# Mutating a minibinder against a WG repeat-containing protein

The target, a WG repeat-containing protein from Flavobacteriales: MKNMLILVLLFTCSWLSGQENTALLLQKTNASELQFDTTNEDAVFIAKNKLTNKWGMYQGYANHDIKELIPPAYDSIDFFGYNAKLTGVWLDGKVGLYTSPWTYGSKKAKQTVECLYDGYKIFQVEKTVNDGLSTYQSYVDYVAVKKEGLWAWIDWMTGELKTDFLYNLDKEQMPYPEFEQEN

The starting binder, 67 residues long: MRLALRIANKEGLIFYVYLMPSGKRVKIFYGDRYTYVDLKTMEFSKNDLSEEDRALLRRILRFEFGQ

This is the structural model for those sequences.
Amino acid sequence: MKNMLILVLLFTCSWLSGQENTALLLQKTNASELQFDTTNEDAVFIAKNKLTNKWGMYQGYANHDIKELIPPAYDSIDFFGYNAKLTGVWLDGKVGLYTSPWTYGSKKAKQTVECLYDGYKIFQVEKTVNDGLSTYQSYVDYVAVKKEGLWAWIDWMTGELKTDFLYNLDKEQMPYPEFEQEN
Amino acid sequence: MRLALRIANKEGLIFYVYLMPSGKRVKIFYGDRYTYVDLKTMEFSKNDLSEEDRALLRRILRFEFGQ
Repeated sequence: MKNMLILVLLFTCSWLSGQENTALLLQKTNASELQFDTTNEDAVFIAKNKLTNKWGMYQGYANHDIKELIPPAYDSIDFFGYNAKLTGVWLDGKVGLYTSPWTYGSKKAKQTVECLYDGYKIFQVEKTVNDGLSTYQSYVDYVAVKKEGLWAWIDWMTGELKTDFLYNLDKEQMPYPEFEQEN
Repeated sequence: MRLALRIANKEGLIFYVYLMPSGKRVKIFYGDRYTYVDLKTMEFSKNDLSEEDRALLRRILRFEFGQ
């Protein structure tokens, strides 16, 4: 009884503190709702602007300054998640791409692909590296975009199409490009 | 976080290196343990790896993520 009461009080206090933090984040972003990144070690969330009903992406804690990563201009925003380098932004049923503000020397997120495509998919390809002293595996990202049921390879850093829309990924007919997006 | 590298030491211990969303550091898993490494300073957040393993990891991290 005493231990169960202590556990209940601790749980309820934590839950109430989470509610207050959420309210502060909503106020600071002028938002009606928000969603946290499930990999939220860097305090990343999306928030829906209460005036426009558009989502933006933000970084920060309720008791700190909040940094805008992606402006509140989209119907939906995918988290950077496991890919860390890029994510999808959706407007009027079309997807574009944003790059991470943290990699490749950038100090803020950039939209490198306009919202023109029906879908996107990230492929992580294992590449064996031999640097003369050791052999290890490195993982390289390739990105495909969809238009009218067919797929094309795109350079996610520049937005340049590498192929025409000729492939059907559902049937594994899309060969990886010979030249890679190297860092 | 993003899986970036998979590295084996001479003893066959596998290091799984994940790039954190900020891009400023990696999280390295080995067995049921992990450490963070700052990519600018190459400082490890924990001191539970051998100097040989830290040297291996720093060299590869500098090669892959260095300026």

The binder's first strand pairs with the target's strand at Gln137 and Tyr139, and its C-terminal helix lies against target residues Asp131 to Tyr136. Other binder residues reach the target's Glu41, Tyr82 and Trp102. All structures and binding effects here are computed predictions, and none has been measured in a laboratory.

Every mutation is in the binder. Each variant is built on and compared with the current lead, the best design so far.

## The N-terminus, second strand and helix

Should I worry that L3P/L56Q might wreck binding?

Result: No, predicted binding improves greatly, and this variant becomes the current lead. In the N-terminal loop, Pro3 rests on target Tyr139 as leucine did, though leucine's backbone hydrogen bond to target Gln124 is absent from this model. In the helix, Leu56 had no steady contact, while Gln56 hydrogen-bonds to target Ser134. A stiffer loop and a new polar contact could both contribute.

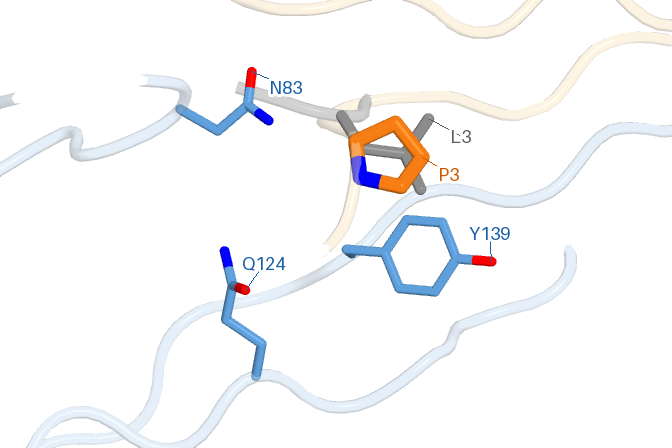
L3P beside target Asn83, Gln124 and Tyr139, with the old side chain gray, the new one orange and target residues blue. Only one of the repeated predictions is pictured each time, with dashes for its possible hydrogen bonds; the text goes by what most predictions agree on, which may be fewer bonds.

Does P3A/L19E impair binding?

Result: Yes, the prediction is for weaker binding, and the pair is dropped. Ala3 only grazes the target's Tyr139. On the second strand, Glu19 forms a salt bridge with target Lys85 but gives up leucine's packing on target Trp102 and its backbone bonds to target Asn83. The new charge pair apparently cannot make up for the losses.

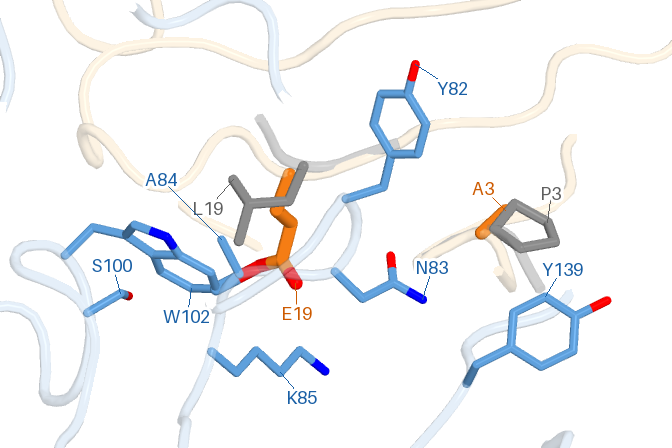
L19E and P3A among target Asn83, Lys85, Trp102 and Tyr139.

What happens to binding when R2E/F63H is introduced?

Result: Predicted binding increases, and both mutations join the current lead. Like arginine, Glu2 lies against target Gln124 and Tyr139. Helix position 63 hardly meets the target with either side chain. Arg2 sat near the target's Lys85 in the starting design, so reversing its charge may ease repulsion, but neither mutation is tested alone.

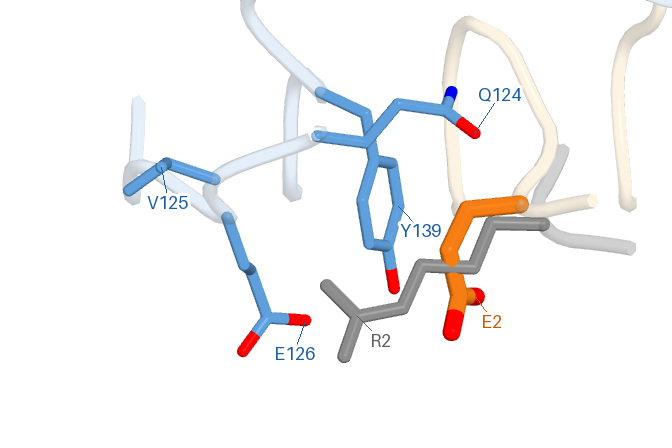
R2E near target Gln124, Glu126 and Tyr139.

Is the L19Y variant a stronger or weaker binder than the current lead?

Result: Weaker, by prediction, so Leu19 stays. Tyrosine still touches target Trp102 and adds a hydrogen bond to its backbone, while the binder's backbone pairing shifts from target Ala84 to Asn83. Nearby, binder Pro21 leaves target Asp42 and Val44 for Trp102. The larger ring may be pushing the adjoining loop out of place.

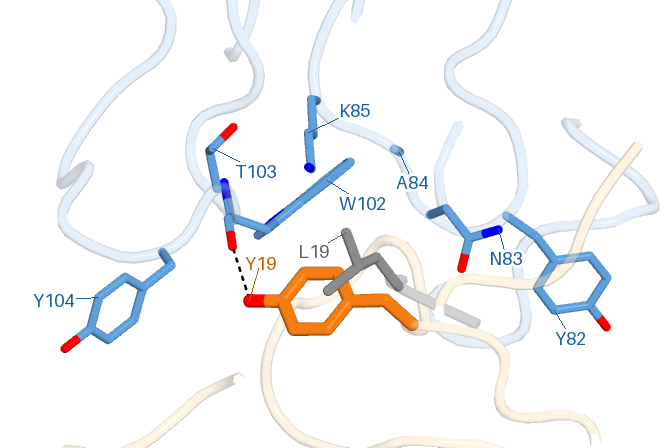
L19Y with target Asn83, Ala84 and Trp102.

Is there reason to fear that M20I/I60W will harm binding?

Result: Yes, modelled binding is far worse, and neither mutation is kept. In the current lead, loop residue Met20 lies on target Asp42 and Tyr82, and helix residue Ile60 on target Tyr136. The variant has no reliable placement on the target, so its contacts cannot be read. Branching at 20 or bulk at 60 could be responsible.

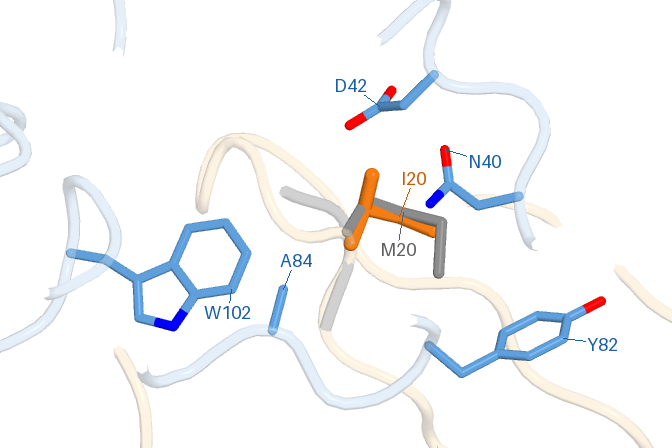
M20I, with the variant laid onto the earlier design's pose, near target Asp42, Tyr82 and Trp102.

## The N-terminal loop and positions elsewhere in the fold

Does E2R/Q56L weaken the binder's hold on the target?

Result: Yes, binding is predicted to suffer, so Glu2 and Gln56 remain. Both mutations restore starting residues. Arg2 stays on target Gln124 but loses target Tyr139, and its backbone hydrogen bond moves from Gln124 to target Asn83. Leu56 has no polar group to continue the hydrogen bond with target Ser134. Either loss could matter.

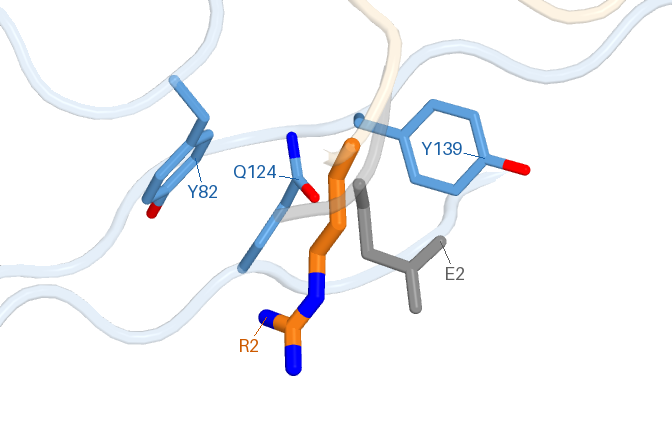
E2R beside target Tyr82, Gln124 and Tyr139.

Suppose E2Y/R25W goes in: how does binding respond?

Result: Computed binding falls sharply, and the current lead stands. Tyr2 keeps only the packing on target Gln124. On the third strand, Arg25 had a salt bridge to target Asp42 and a hydrogen bond to the backbone of target Glu41, whereas uncharged Trp25 merely brushes Asp42. Binder Tyr36 also loses its hydrogen bond to Glu41, so the hold on this acidic loop seems to loosen.

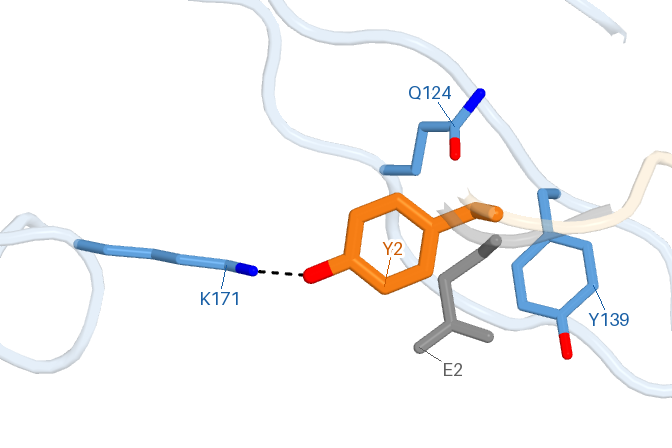
E2Y near target Gln124, Tyr139 and Lys171.

Does the P3L variant bind more or less strongly than the current lead?

Result: Much less strongly in the prediction, so Pro3 is retained. In the current lead, proline sits on target Tyr139 and makes a backbone hydrogen bond to target Gln124. With leucine, the binder finds no dependable pose. This single change shows that position 3 matters, perhaps because proline's ring holds the backbone ready for the strand pairing that begins at binder Ala4.

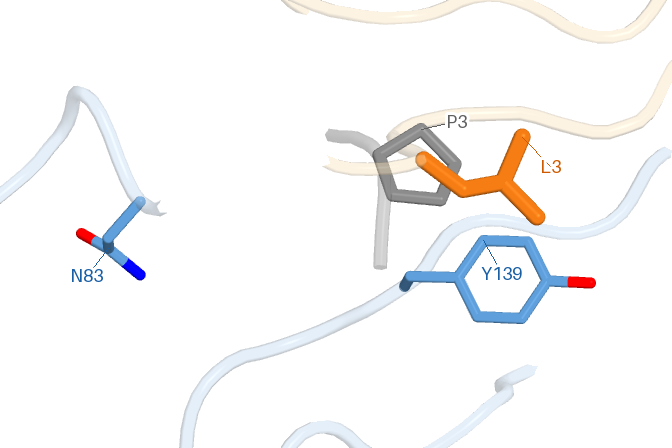
P3L next to target Asn83 and Tyr139.

Should P3L/M20F worry me?

Result: Yes, binding is expected to be far worse, and the variant is set aside. It removes proline from target Tyr139 and puts a rigid ring where Met20 meets target Asp42 and Tyr82. Its placement is again uncertain. P3L does that by itself, so little can be said of Phe20 beyond its failure to compensate.

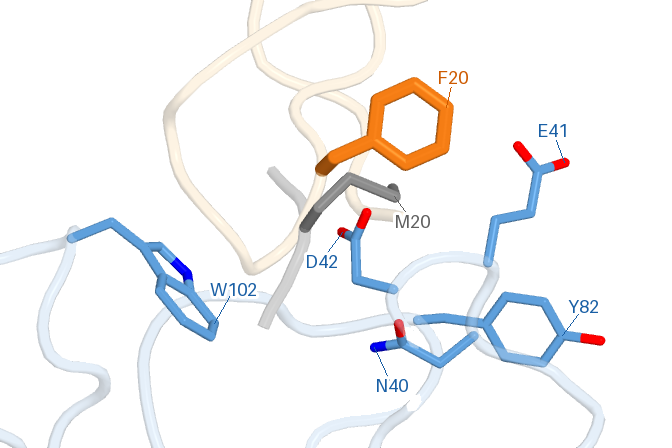
M20F among target Glu41, Asp42, Tyr82 and Trp102.

## Around the loop after the second strand

Is binding impaired by Y18H/P21I?

Result: Yes, modelled binding declines, and both mutations are discarded. On the second strand, His18 keeps tyrosine's contact with target Tyr82 and adds a hydrogen bond. Ile21 keeps proline's packing on target Asn40, Asp42, Val44 and Ala84, and gains target Phe80 and a backbone bond to Asp42. These gains do not explain the decline. The cost may lie next door, where binder Ser22 leaves target Gln59 and binder Arg25 loses its salt bridge to Asp42.

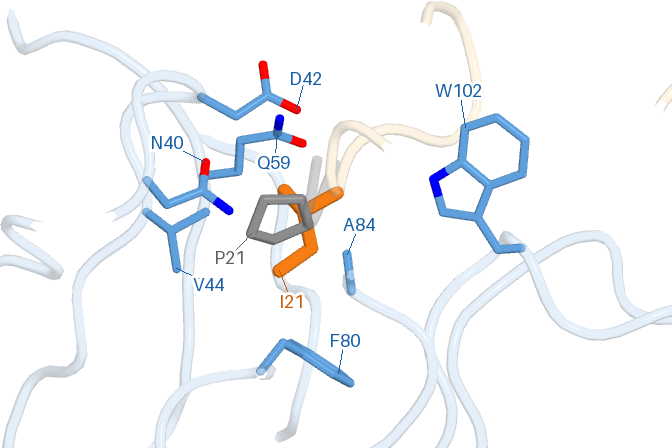
P21I surrounded by target Asn40, Asp42, Val44, Phe80 and Ala84.

What becomes of binding with M20E/Q67R?

Result: It drops steeply in the prediction, and the current lead is unchanged. Glu20 still touches target Tyr82 but brings a negative charge close to target Glu41 and Asp42, and binder Ser22 loses its backbone bond to Asp42. At the C-terminus, Gln67 only skimmed target Lys107, and Arg67 has no lasting contact. Repulsion at position 20 is the likelier cause, though it is not isolated.

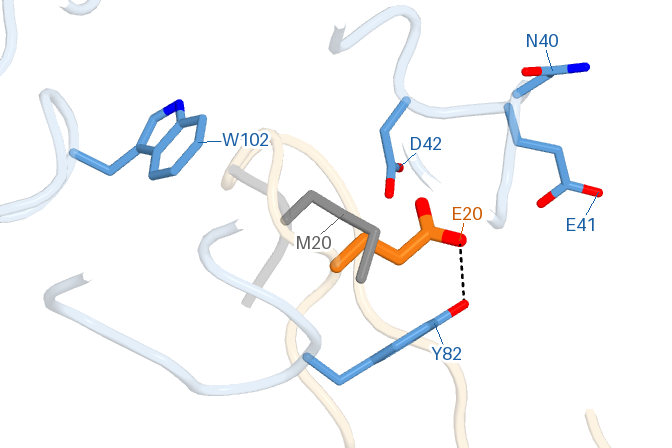
M20E facing target Glu41, Asp42 and Tyr82.

## The C-terminal helix

Is the F65L variant stronger or weaker than the current lead?

Result: Stronger, as computed, and it becomes the current lead. At the end of the helix, Phe65 scarcely reached target Trp102. Leu65 packs against it and forms a backbone hydrogen bond to it, while binder Gln67 settles on target Gly105. The smaller, more flexible side chain may let the helix end draw closer.

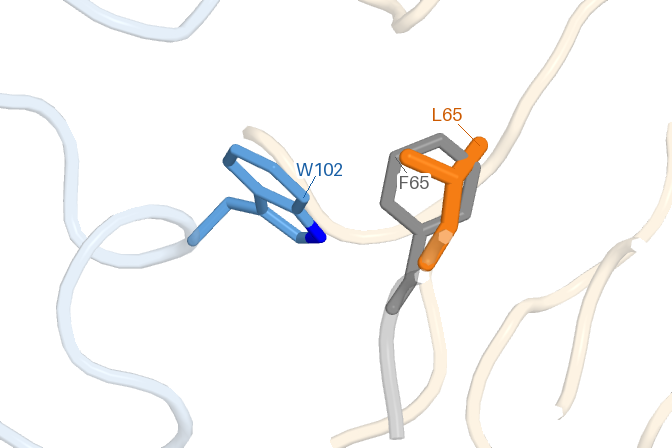
F65L beside target Trp102.

Might R59N/I60R wreck binding?

Result: Yes, predicted binding is far worse, and the pair is rejected. In the current lead, Arg59 forms a salt bridge with target Asp131, lies along target Leu133 and hydrogen-bonds to target Ser134, while Ile60 covers target Tyr136. The variant yields no trustworthy pose. Asparagine is probably too short and lacks the charge to replace Arg59, and Arg60 puts a charge in place of a hydrophobic contact.

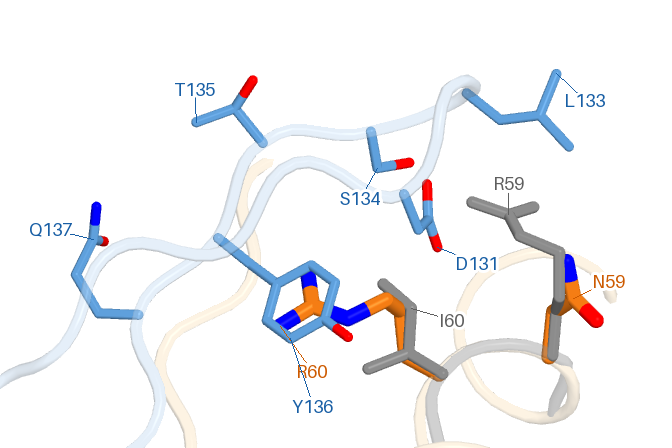
R59N and I60R, with the variant laid onto the earlier design's pose, near target Asp131, Leu133, Ser134 and Tyr136.

## Opposite the target's Glu41 and Asp42

Does R25F hurt binding?

Result: Yes, severely according to the model, so Arg25 stays. In the current lead, arginine forms salt bridges with both target Glu41 and Asp42. Phenylalanine makes neither and has only glancing contact with Asp42, and binder Leu19 slips off target Trp102. Together with the earlier Trp25 variant, this suggests that aromatic bulk cannot stand in for positive charge here.

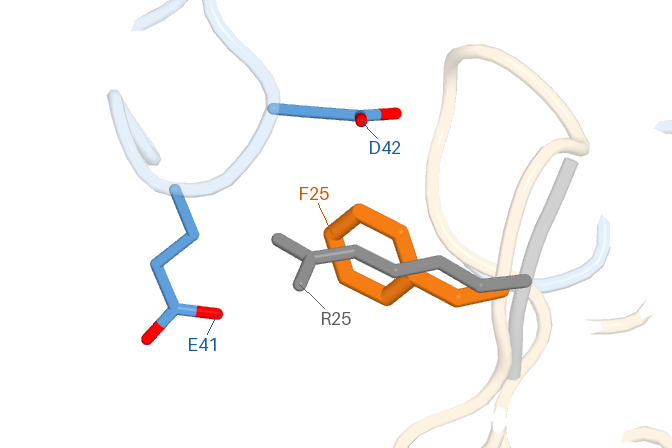
R25F opposite target Glu41 and Asp42.

How does binding change once Y36F is introduced?

Result: It is predicted to decrease, and Tyr36 is kept. On the fourth strand, Phe36 still rests against target Glu41 but lacks the hydroxyl that hydrogen-bonds to it. Binder Met20 and Pro21 also lose contact with Glu41, so that bond may help position the glutamate.

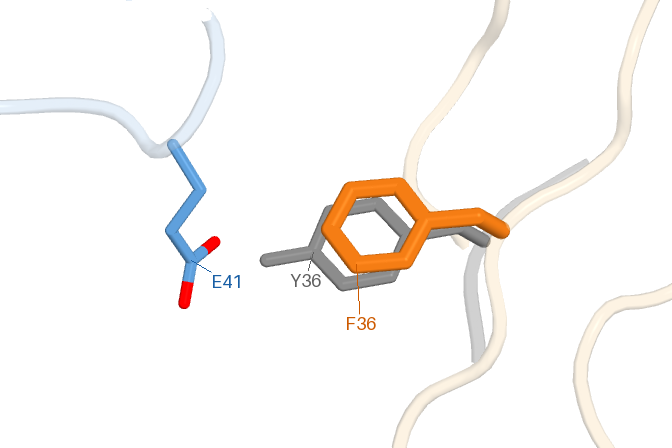
Y36F next to target Glu41.

## What this target wants from a binder

The best design overall carries R2E/L3P/L56Q/F63H/F65L and is predicted to bind far better than the start: MEPALRIANKEGLIFYVYLMPSGKRVKIFYGDRYTYVDLKTMEFSKNDLSEEDRAQLRRILRHELGQ

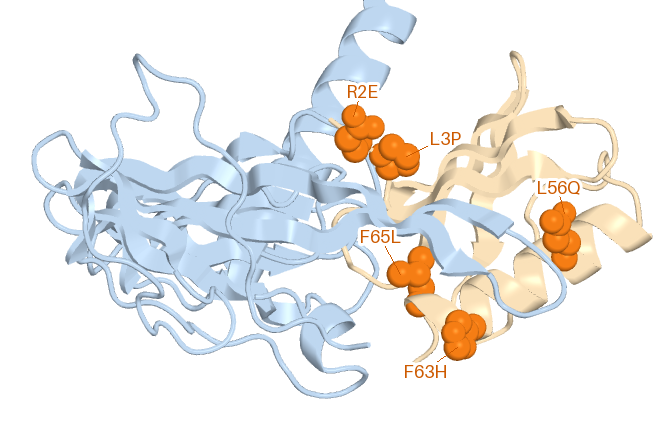
The final complex, with the target pale blue, the binder pale orange and side chains that differ from the start as orange spheres.

The predictions favor a binder strand, Ala4 to Arg6, paired with target Gln137 and Tyr139 and preceded by proline at position 3. Glutamate at 2 also appears suitable, although it was only changed alongside other positions.

At the target's Glu41 and Asp42, they favor a positive charge at binder position 25 and tyrosine's hydroxyl at 36, with Met20 and Pro21 packed close by. At target Trp102, leucine is preferred at both 19 and 65. Along the binder's helix, the favored set is Gln56 for target Ser134, Arg59 for target Asp131 and Ile60 for target Tyr136, though these were only changed in pairs.

The predictions argue against leucine at 3, aromatic rings at 19, 25 and 65, and probably a negative charge at 20. They also caution against judging a mutation by its own contacts, since new bonds at 18, 19 and 21 come with losses nearby and weaker predicted binding.